Designing a minibinder against a DUF6794 domain-containing protein

The target is a DUF6794 domain-containing protein from Rheinheimera pacifica.

Target sequence: MNKVSMLVLAVFLSISMQAFGNAEDKSEEKLPQTLEQAVDRIVSNLKEDDKSTVKNTPFNNLIQYHHGWGTGIRNSFGLWGRNKELTVSICGPDECHPDDASMEIIYGVWNKLNGNDTRYKPNTEQP

Starting binder sequence: SPEEARKLPAIIPLTKRLIKESRGAHRLAEEFVAGIEDEEKREELLEELAIAISNAFAGIWAAEVAKILAQ

Computed backbone of the complex, before any changes:
Amino acid sequence: MNKVSMLVLAVFLSISMQAFGNAEDKSEEKLPQTLEQAVDRIVSNLKEDDKSTVKNTPFNNLIQYHHGWGTGIRNSFGLWGRNKELTVSICGPDECHPDDASMEIIYGVWNKLNGNDTRYKPNTEQP
Amino acid sequence: SPEEARKLPAIIPLTKRLIKESRGAHRLAEEFVAGIEDEEKREELLEELAIAISNAFAGIWAAEVAKILAQ
């Protein structure tokens, strides 16, 4: 039996974001084509508990969401090739690996939840 | 949670290590499909492989995190 807390949260967040691809719900005929569209869509679909968890995650620890939540983002937003517009919006015309693109989306969600500009990167100093 | 904070020093390096391993697997998938001349078929197969690889590493990561938290 797993301990409560972060395993449950990380697994739950991962499952919710993978199921986000299944909530391609109503009219999923158009994927988000910009970083801000992707971020806004995620924030509008996050439950309040999940928003609180992400908002309160230290920036340097956001990488912990890469394999769970980030997999859902990479797969559901077409970052493996189908959605070049989104990749270009995130990384520029030279694009970037889907792993890096999904992390920029996660950073963007964190920024929006903390009231920052979408692309803000805080200083990595420890408080 | 205090217990999670104690485990985070192990989870972050695990996560970063698995990112590197999954990037290697993705490069192998690119090499595997590179011989396919039909561009549409090549891109479709690469996407399917990349999704499968990413899902497999998500499962590996979750299992390893569960072991760390159970310690």
């Amino acid at each position: 039996m797993n301990k409560v807390s972060m395993l449950v949260l990380a697994v739950f967040l991962s499952i919710s974001m993978q199921a986000f691809g299944n909530a391609e719900d109503k009219s999923e005929e158009k994927l988000p084509q910009t970083l801000e569209q992707a971020v806004d869509r995620i924030v509008s679909n996050l439950k309040e508990d999940d928003k609180s968890t992400v908002k309160n995650t230290p920036f340097n620890n956001l990488i912990q969401y890469h394999h769970g939540w980030g997999t859902g983002i990479r797969n559901s937003f077409g970052l493996w090739g189908r959605n070049k517009e989104l990749t270009v919006s995130i990384c520029g015309p030279d694009e970037c690996h889907p792993d890096d693109a999904s992390m920029e989306i996660i950073y963007g969600v964190w920024n929006k939840l903390n009231g920052n500009d979408t692309r803000y990167k805080p200083n990595t100093e420890q408080p | 949670s205090p217990e999670e904070a104690r485990k985070l020093p192990a989870i972050i390096p695990l996560t970063k290590r698995l990112i590197k391993e999954s990037r290697g697997a993705h490069r192998l998938a690119e090499e595997f499909v590179a011989g396919i001349e039909d561009e549409e078929k090549r891109e479709e197969l690469l996407e399917e492989l990349a999704i499968a690889i990413s899902n497999a590493f998500a499962g590996i990561w979750a299992a390893e995190v569960a072991k760390i938290l159970a310690q």

All structures and binding effects described here were computed, not measured.

1. The binder swaps Arg23Tyr + Ala66Val ranked far lower than the starting design, which remained the reference, the best design so far. In helix 1, Arg23 had hydrogen-bonded to target His97 and formed a salt bridge with target Asp99. Uncharged tyrosine touched both but made neither bond. Position 66 had no lasting contact either way, so the lost bonds were the likelier cause.

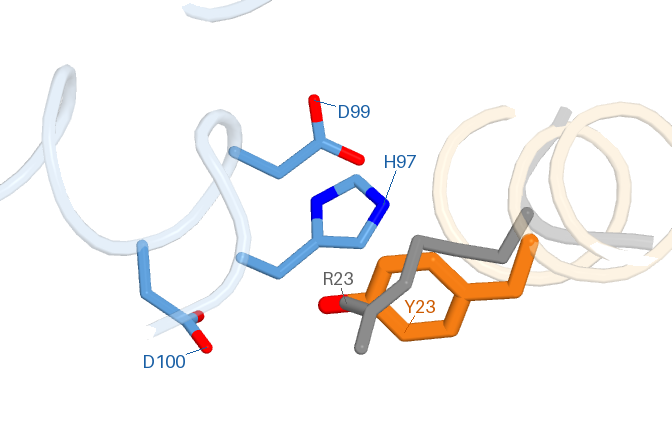
Arg23Tyr beside target His97, Asp99 and Asp100, with the old side chain gray, the new one orange and target residues blue. In every panel, a dashed line is a polar contact in that particular model; the discussion ignores those that don't recur across predictions.

2. Ile19His + Asn55Asp was predicted to impair binding greatly, and no reliable pose emerged. Ile19 had rested against target Ile63 and His66, while Asn55, in helix 2, had hydrogen-bonded to target Asn75. A polar ring may have suited the first site poorly, or a negative charge the second.

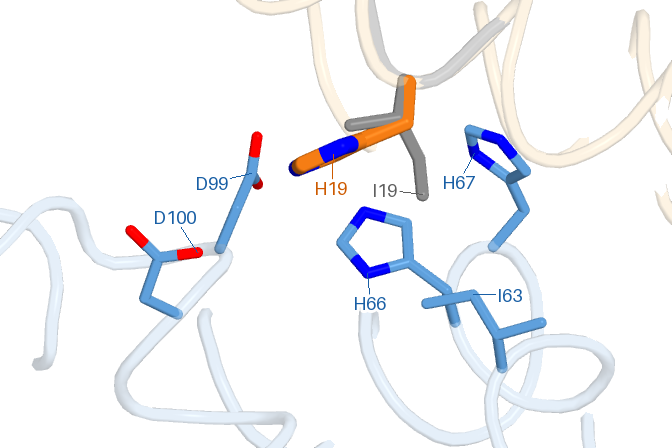
Ile19His, overlaid on the earlier pose, near target Ile63, His66 and His67.

3. Leu18Tyr + Glu47Gln scored below the reference. Tyrosine kept leucine's contact with target His67. Glutamine at 47 touched target Trp80 and hydrogen-bonded to the backbone of target Arg82, but gave up the salt bridge to that arginine. The charge pair may have been worth more than these gains and new contacts elsewhere with target Leu7 and Val11.

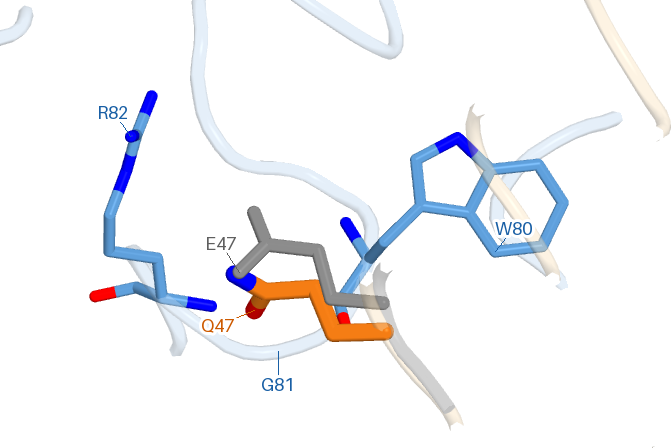
Glu47Gln beside target Trp80 and Arg82.

4. With Thr15Glu + Arg23Tyr, predicted affinity was far lower and the binder's placement became uncertain. Thr15 had nestled against target Ile63 and His67, with a backbone hydrogen bond to the latter, in a space perhaps ill suited to a long, charged side chain. Arg23Tyr again removed a positive charge, so the blame could not be divided.

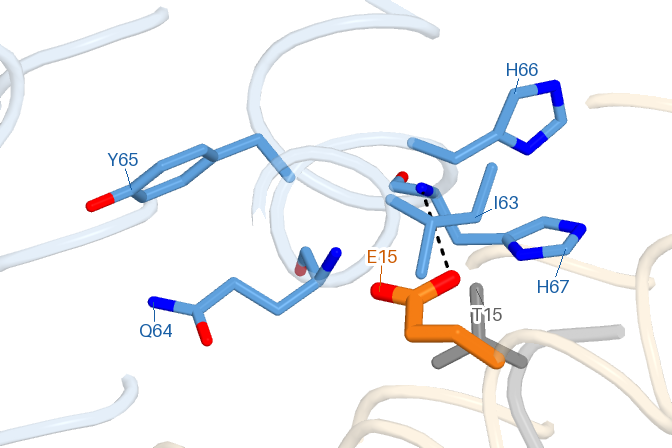
Thr15Glu near target Ile63, Gln64 and His67.

5. His26Val + Phe57Ser + Leu69Trp ranked much lower, with no dependable model of the complex. His26 had lain against target Trp80, Phe57 had only grazed target His67, and Leu69 had no stable partner. Losing the ring at 26 might have weakened the interface, or losing the one at 57 might have loosened the binder's fold.

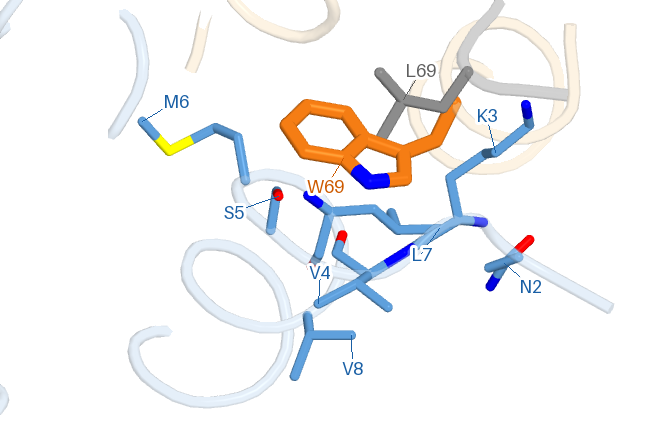
Leu69Trp, overlaid on the earlier pose, near target residues Asn2 to Val8.

6. Glu3Gln + Thr15Asn scored far below the reference and could not be placed reliably. Because Glu3 had made no persistent contact, suspicion fell on position 15. Asparagine, like glutamate, lacks the branching methyl group that may have fitted threonine against target Ile63.

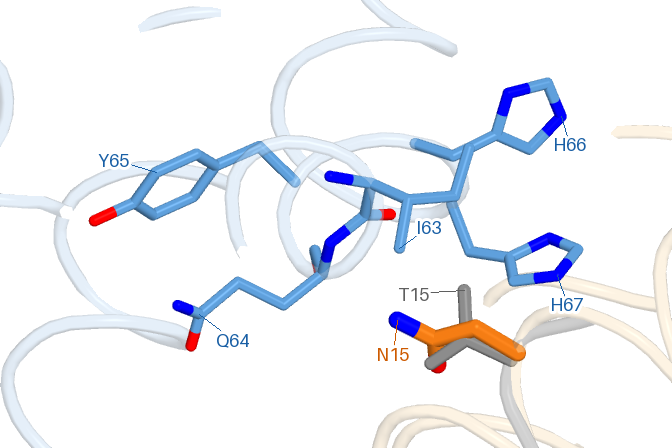
Thr15Asn, overlaid on the earlier pose, near target Ile63 and His67.

7. Predicted affinity was lower for Ala58Asn + Ala66Gln. Where Ala58 had merely brushed target His67 and Thr71, asparagine pressed against both and hydrogen-bonded to the backbone of target Gly68, and the binder shifted. Position 66 stayed clear of the target. The added contacts did not explain the decline.

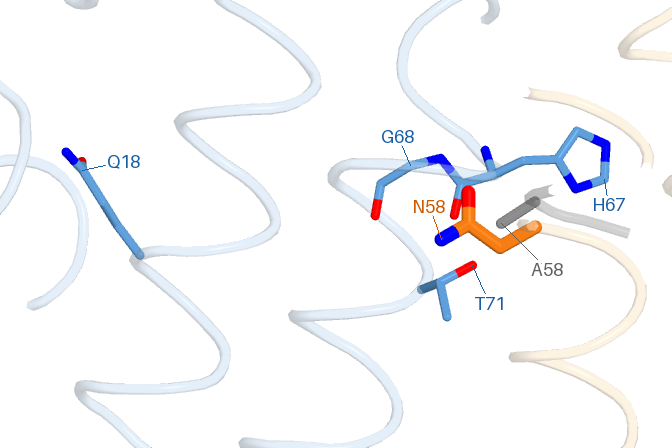
Ala58Asn beside target His67, Gly68 and Thr71.

8. Ser54Leu + Ala66His was predicted to impair binding severely, leaving no trustworthy pose. Ser54 had sat just within reach of target Thr71, Arg74, Asn75 and Trp80, and leucine may have been too bulky for this largely polar niche. An indirect effect from position 66, outside the interface, remained possible.

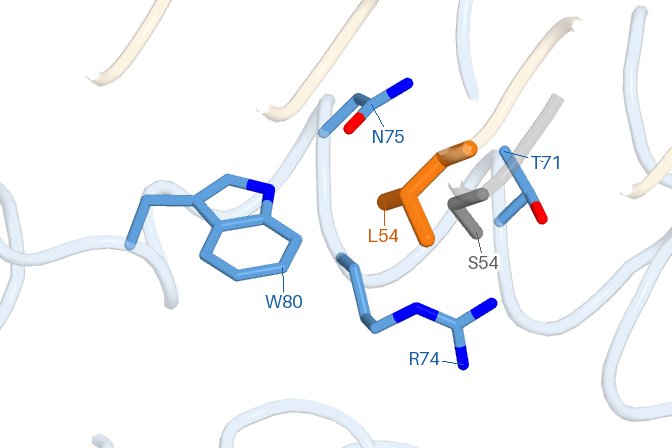
Ser54Leu among target Thr71, Arg74, Asn75 and Trp80.

9. Ala50Asn + Trp61Tyr ranked higher and became the reference. Asparagine kept alanine's contact with target Trp80. Tyrosine, like tryptophan, lay against target His67, but it added a hydrogen bond to the backbone of target Gln64, and the binder moved. The smaller ring, the new bond or Asn50 could each have contributed.

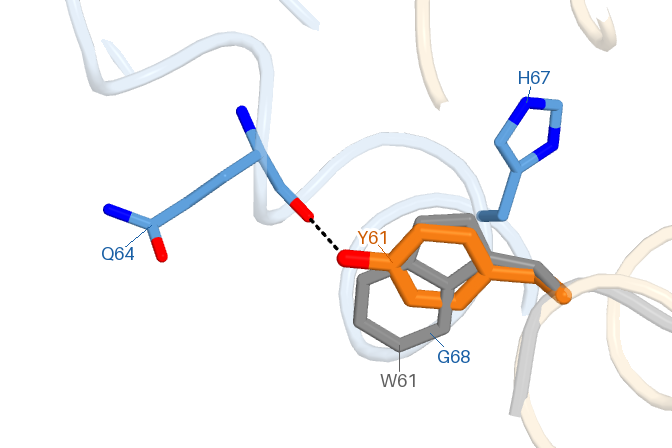
Trp61Tyr near target Gln64, His67 and Gly68, with the old binder overlaid on the new pose.

10. Pro9Arg + Lys16Tyr + Ile51Glu was predicted to improve binding, and all three swaps were carried forward. Tyr16 settled against target Ile63, which lysine had scarcely reached. Glu51 kept isoleucine's contacts with target Asn75 and Trp80, adding a backbone hydrogen bond to Asn75 and a salt bridge to target Arg82. Position 9 had no regular partner before or after. In the shifted pose, binder Ser54 gained a backbone hydrogen bond to target Thr71, and binder Glu47 bonded to Arg82's backbone. Better nonpolar cover and charge pairing plausibly both helped.

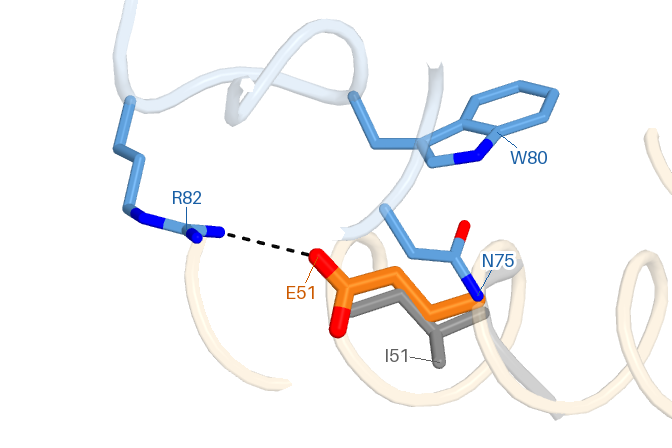
Ile51Glu beside target Asn75, Trp80 and Arg82, with the old binder overlaid on the new pose.

11. Ile19Thr + Arg23Thr fell far below the new reference in rank. Thr19 hydrogen-bonded to target His67 but lost isoleucine's packing against target Ile63 and His66. Short, neutral Thr23 hardly reached target Asp99, whereas arginine had bonded to target His97 and paired with both Asp99 and Asp100. Binder Thr15 and Ser54 also lost hydrogen bonds, suggesting that the disruption spread.

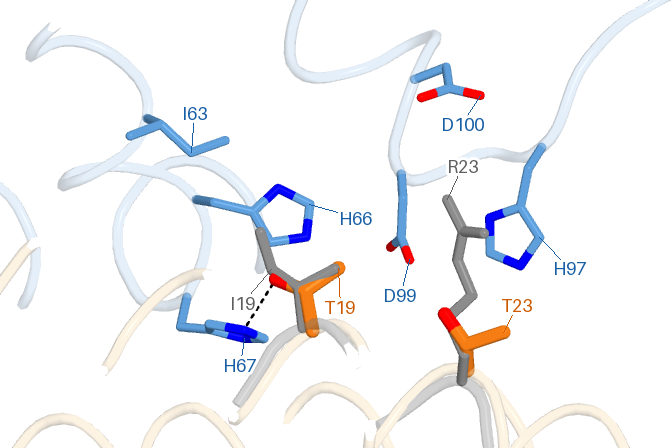
Ile19Thr + Arg23Thr near target Ile63, His66, His67, His97, Asp99 and Asp100.

12. For His26Trp + Glu47Met + Phe57Asn, predicted affinity was much lower and the pose was unresolved. Methionine could not reproduce Glu47's salt bridge with target Arg82. Tryptophan at 26 might have crowded target Trp80, and replacing Phe57, which only skimmed target His67, might again have harmed the fold.

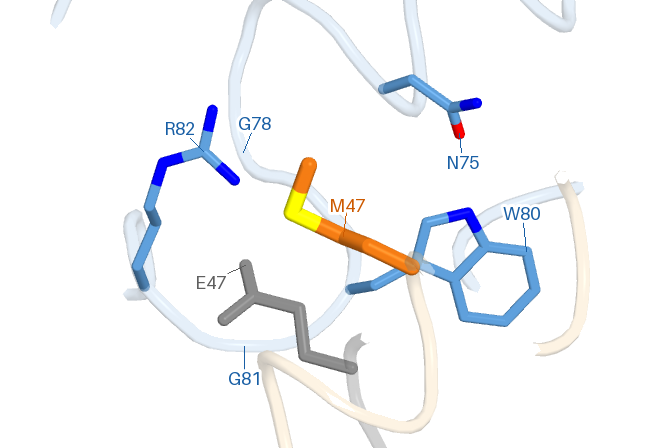
Glu47Met, overlaid on the earlier pose, near target Trp80 and Arg82.

13. Leu18Gln + Ser54Asn scored below the reference. Glutamine still touched target His67, though with a more polar surface than leucine. Asn54 kept a hydrogen bond to target Arg74 and reached target Trp80, but no longer bonded to target Thr71 as serine had. Together with round 8, this suggested a preference for a small side chain at 54.

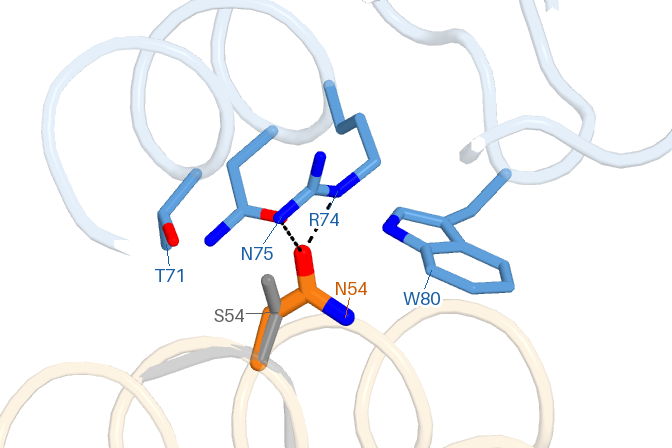
Ser54Asn among target Thr71, Arg74, Asn75 and Trp80, with the old binder overlaid on the new pose.

14. Ala58Val + Tyr61Phe ranked about level, and the reference was kept. Valine made firmer contact with target Thr71 than alanine had. Phenylalanine stayed against target His67 but lacked the hydroxyl that had bonded to the backbone of target Gln64. The pose shifted, loosening contacts with target Asp99 and Val11. Either the hydroxyl mattered little or valine offset its loss.

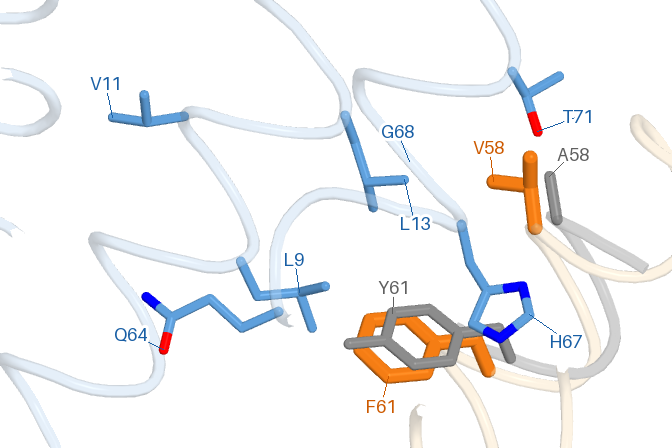
Ala58Val + Tyr61Phe near target Gln64, His67, Gly68 and Thr71.

15. Tyr16Gly + Glu51Phe was predicted to impair binding sharply. Glycine, which also tends to destabilize helices, gave up the contact with target Ile63. Phe51 still touched target Asn75 and Trp80 but lost the backbone hydrogen bond and the salt bridge to target Arg82, and binder Glu47 lost contacts too. This supported the reading of round 10 without separating the two positions.

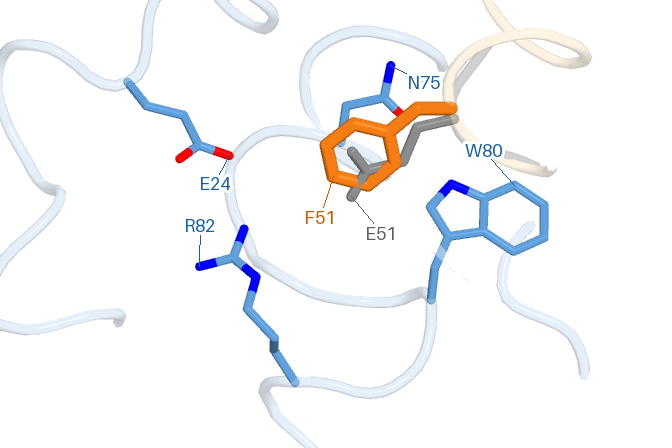
Glu51Phe beside target Asn75, Trp80 and Arg82.

16. Ile12Met + Leu69Phe left predicted affinity essentially unchanged and was not adopted. Although the pose moved, methionine met target Asn61 and Ile63 just as isoleucine had, and position 69 remained without a steady partner. Position 12 appeared to accept either nonpolar shape.

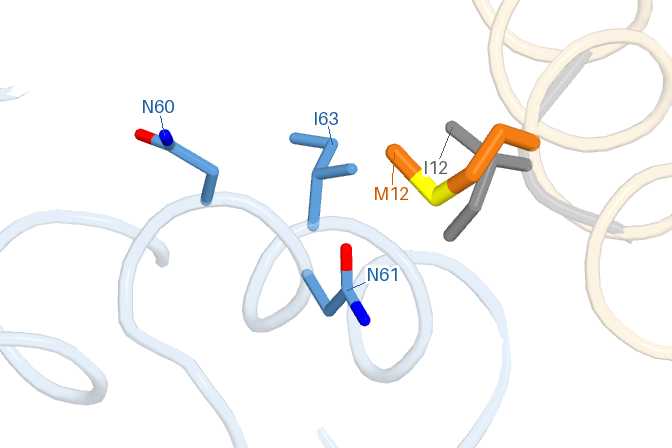
Ile12Met beside target Asn61 and Ile63, with the old binder overlaid on the new pose.

17. Ile19Val + Ser22Arg + Tyr61Glu ranked far lower and yielded no convincing pose. Valine shortened the side chain that met target Ile63 and His66. Arginine added bulk where Ser22 had only approached target Asp99, and glutamate removed the ring that lay against target His67. Any of these could have been responsible.

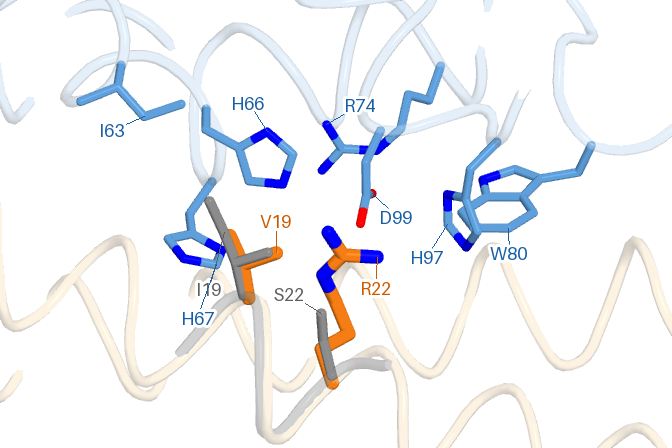
Ile19Val + Ser22Arg, overlaid on the earlier pose, near target Ile63, His66, His67 and Asp99.

18. Glu4Gln + Ile11Val scored on a par with the reference, which stayed in place. Glu4 lost its faint contacts with target Ser5 and Leu7 on becoming glutamine, while Val11, like Ile11, just grazed target Gln64. The binder shifted, trading contact with target Val11 for contacts with target Leu7 and Ile15. Both swapped positions seemed peripheral.

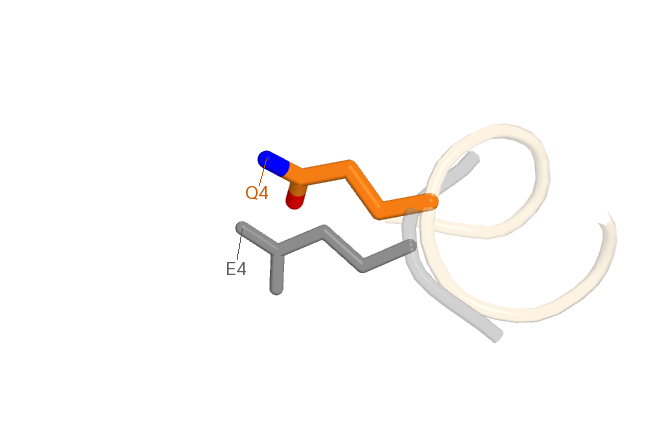
Glu4Gln, with the old binder overlaid on the new pose and no target residue near enough to draw.

The best design overall came from round 10 and carried Pro9Arg + Lys16Tyr + Ala50Asn + Ile51Glu + Trp61Tyr. It ranked far higher than the starting design, and its interface was predicted with confidence.

Final binder sequence: SPEEARKLRAIIPLTYRLIKESRGAHRLAEEFVAGIEDEEKREELLEELNEAISNAFAGIYAAEVAKILAQ

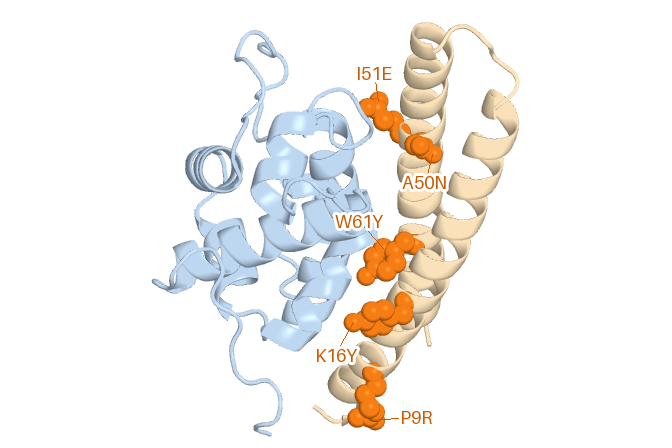
The final complex, with the target pale blue, the binder pale orange and side chains that differ from the start as orange spheres.

Because swaps always came in groups, the preference at any one position is an inference. In binder helix 1, the predictions favored covering target Ile63 and its neighbors with isoleucine or methionine at 12, threonine at 15, tyrosine at 16 and isoleucine at 19. They also favored Leu18 against target His67, His26 against target Trp80, and a long, positive Arg23 reaching target His97, Asp99 and Asp100.

In helix 2, they favored glutamates at 47 and 51 to pair with target Arg82, a small Ser54 to bond with target Thr71 and Arg74, and Asn55 facing target Asn75. Asn50 was accepted beside target Trp80, and tyrosine or phenylalanine at 61 suited target His67. The predictions disfavored designs that removed the charges at 23, 47 or 51, enlarged 54, put more polar residues at 15 or 19, or replaced the aromatic rings at 57 or 61 with polar side chains.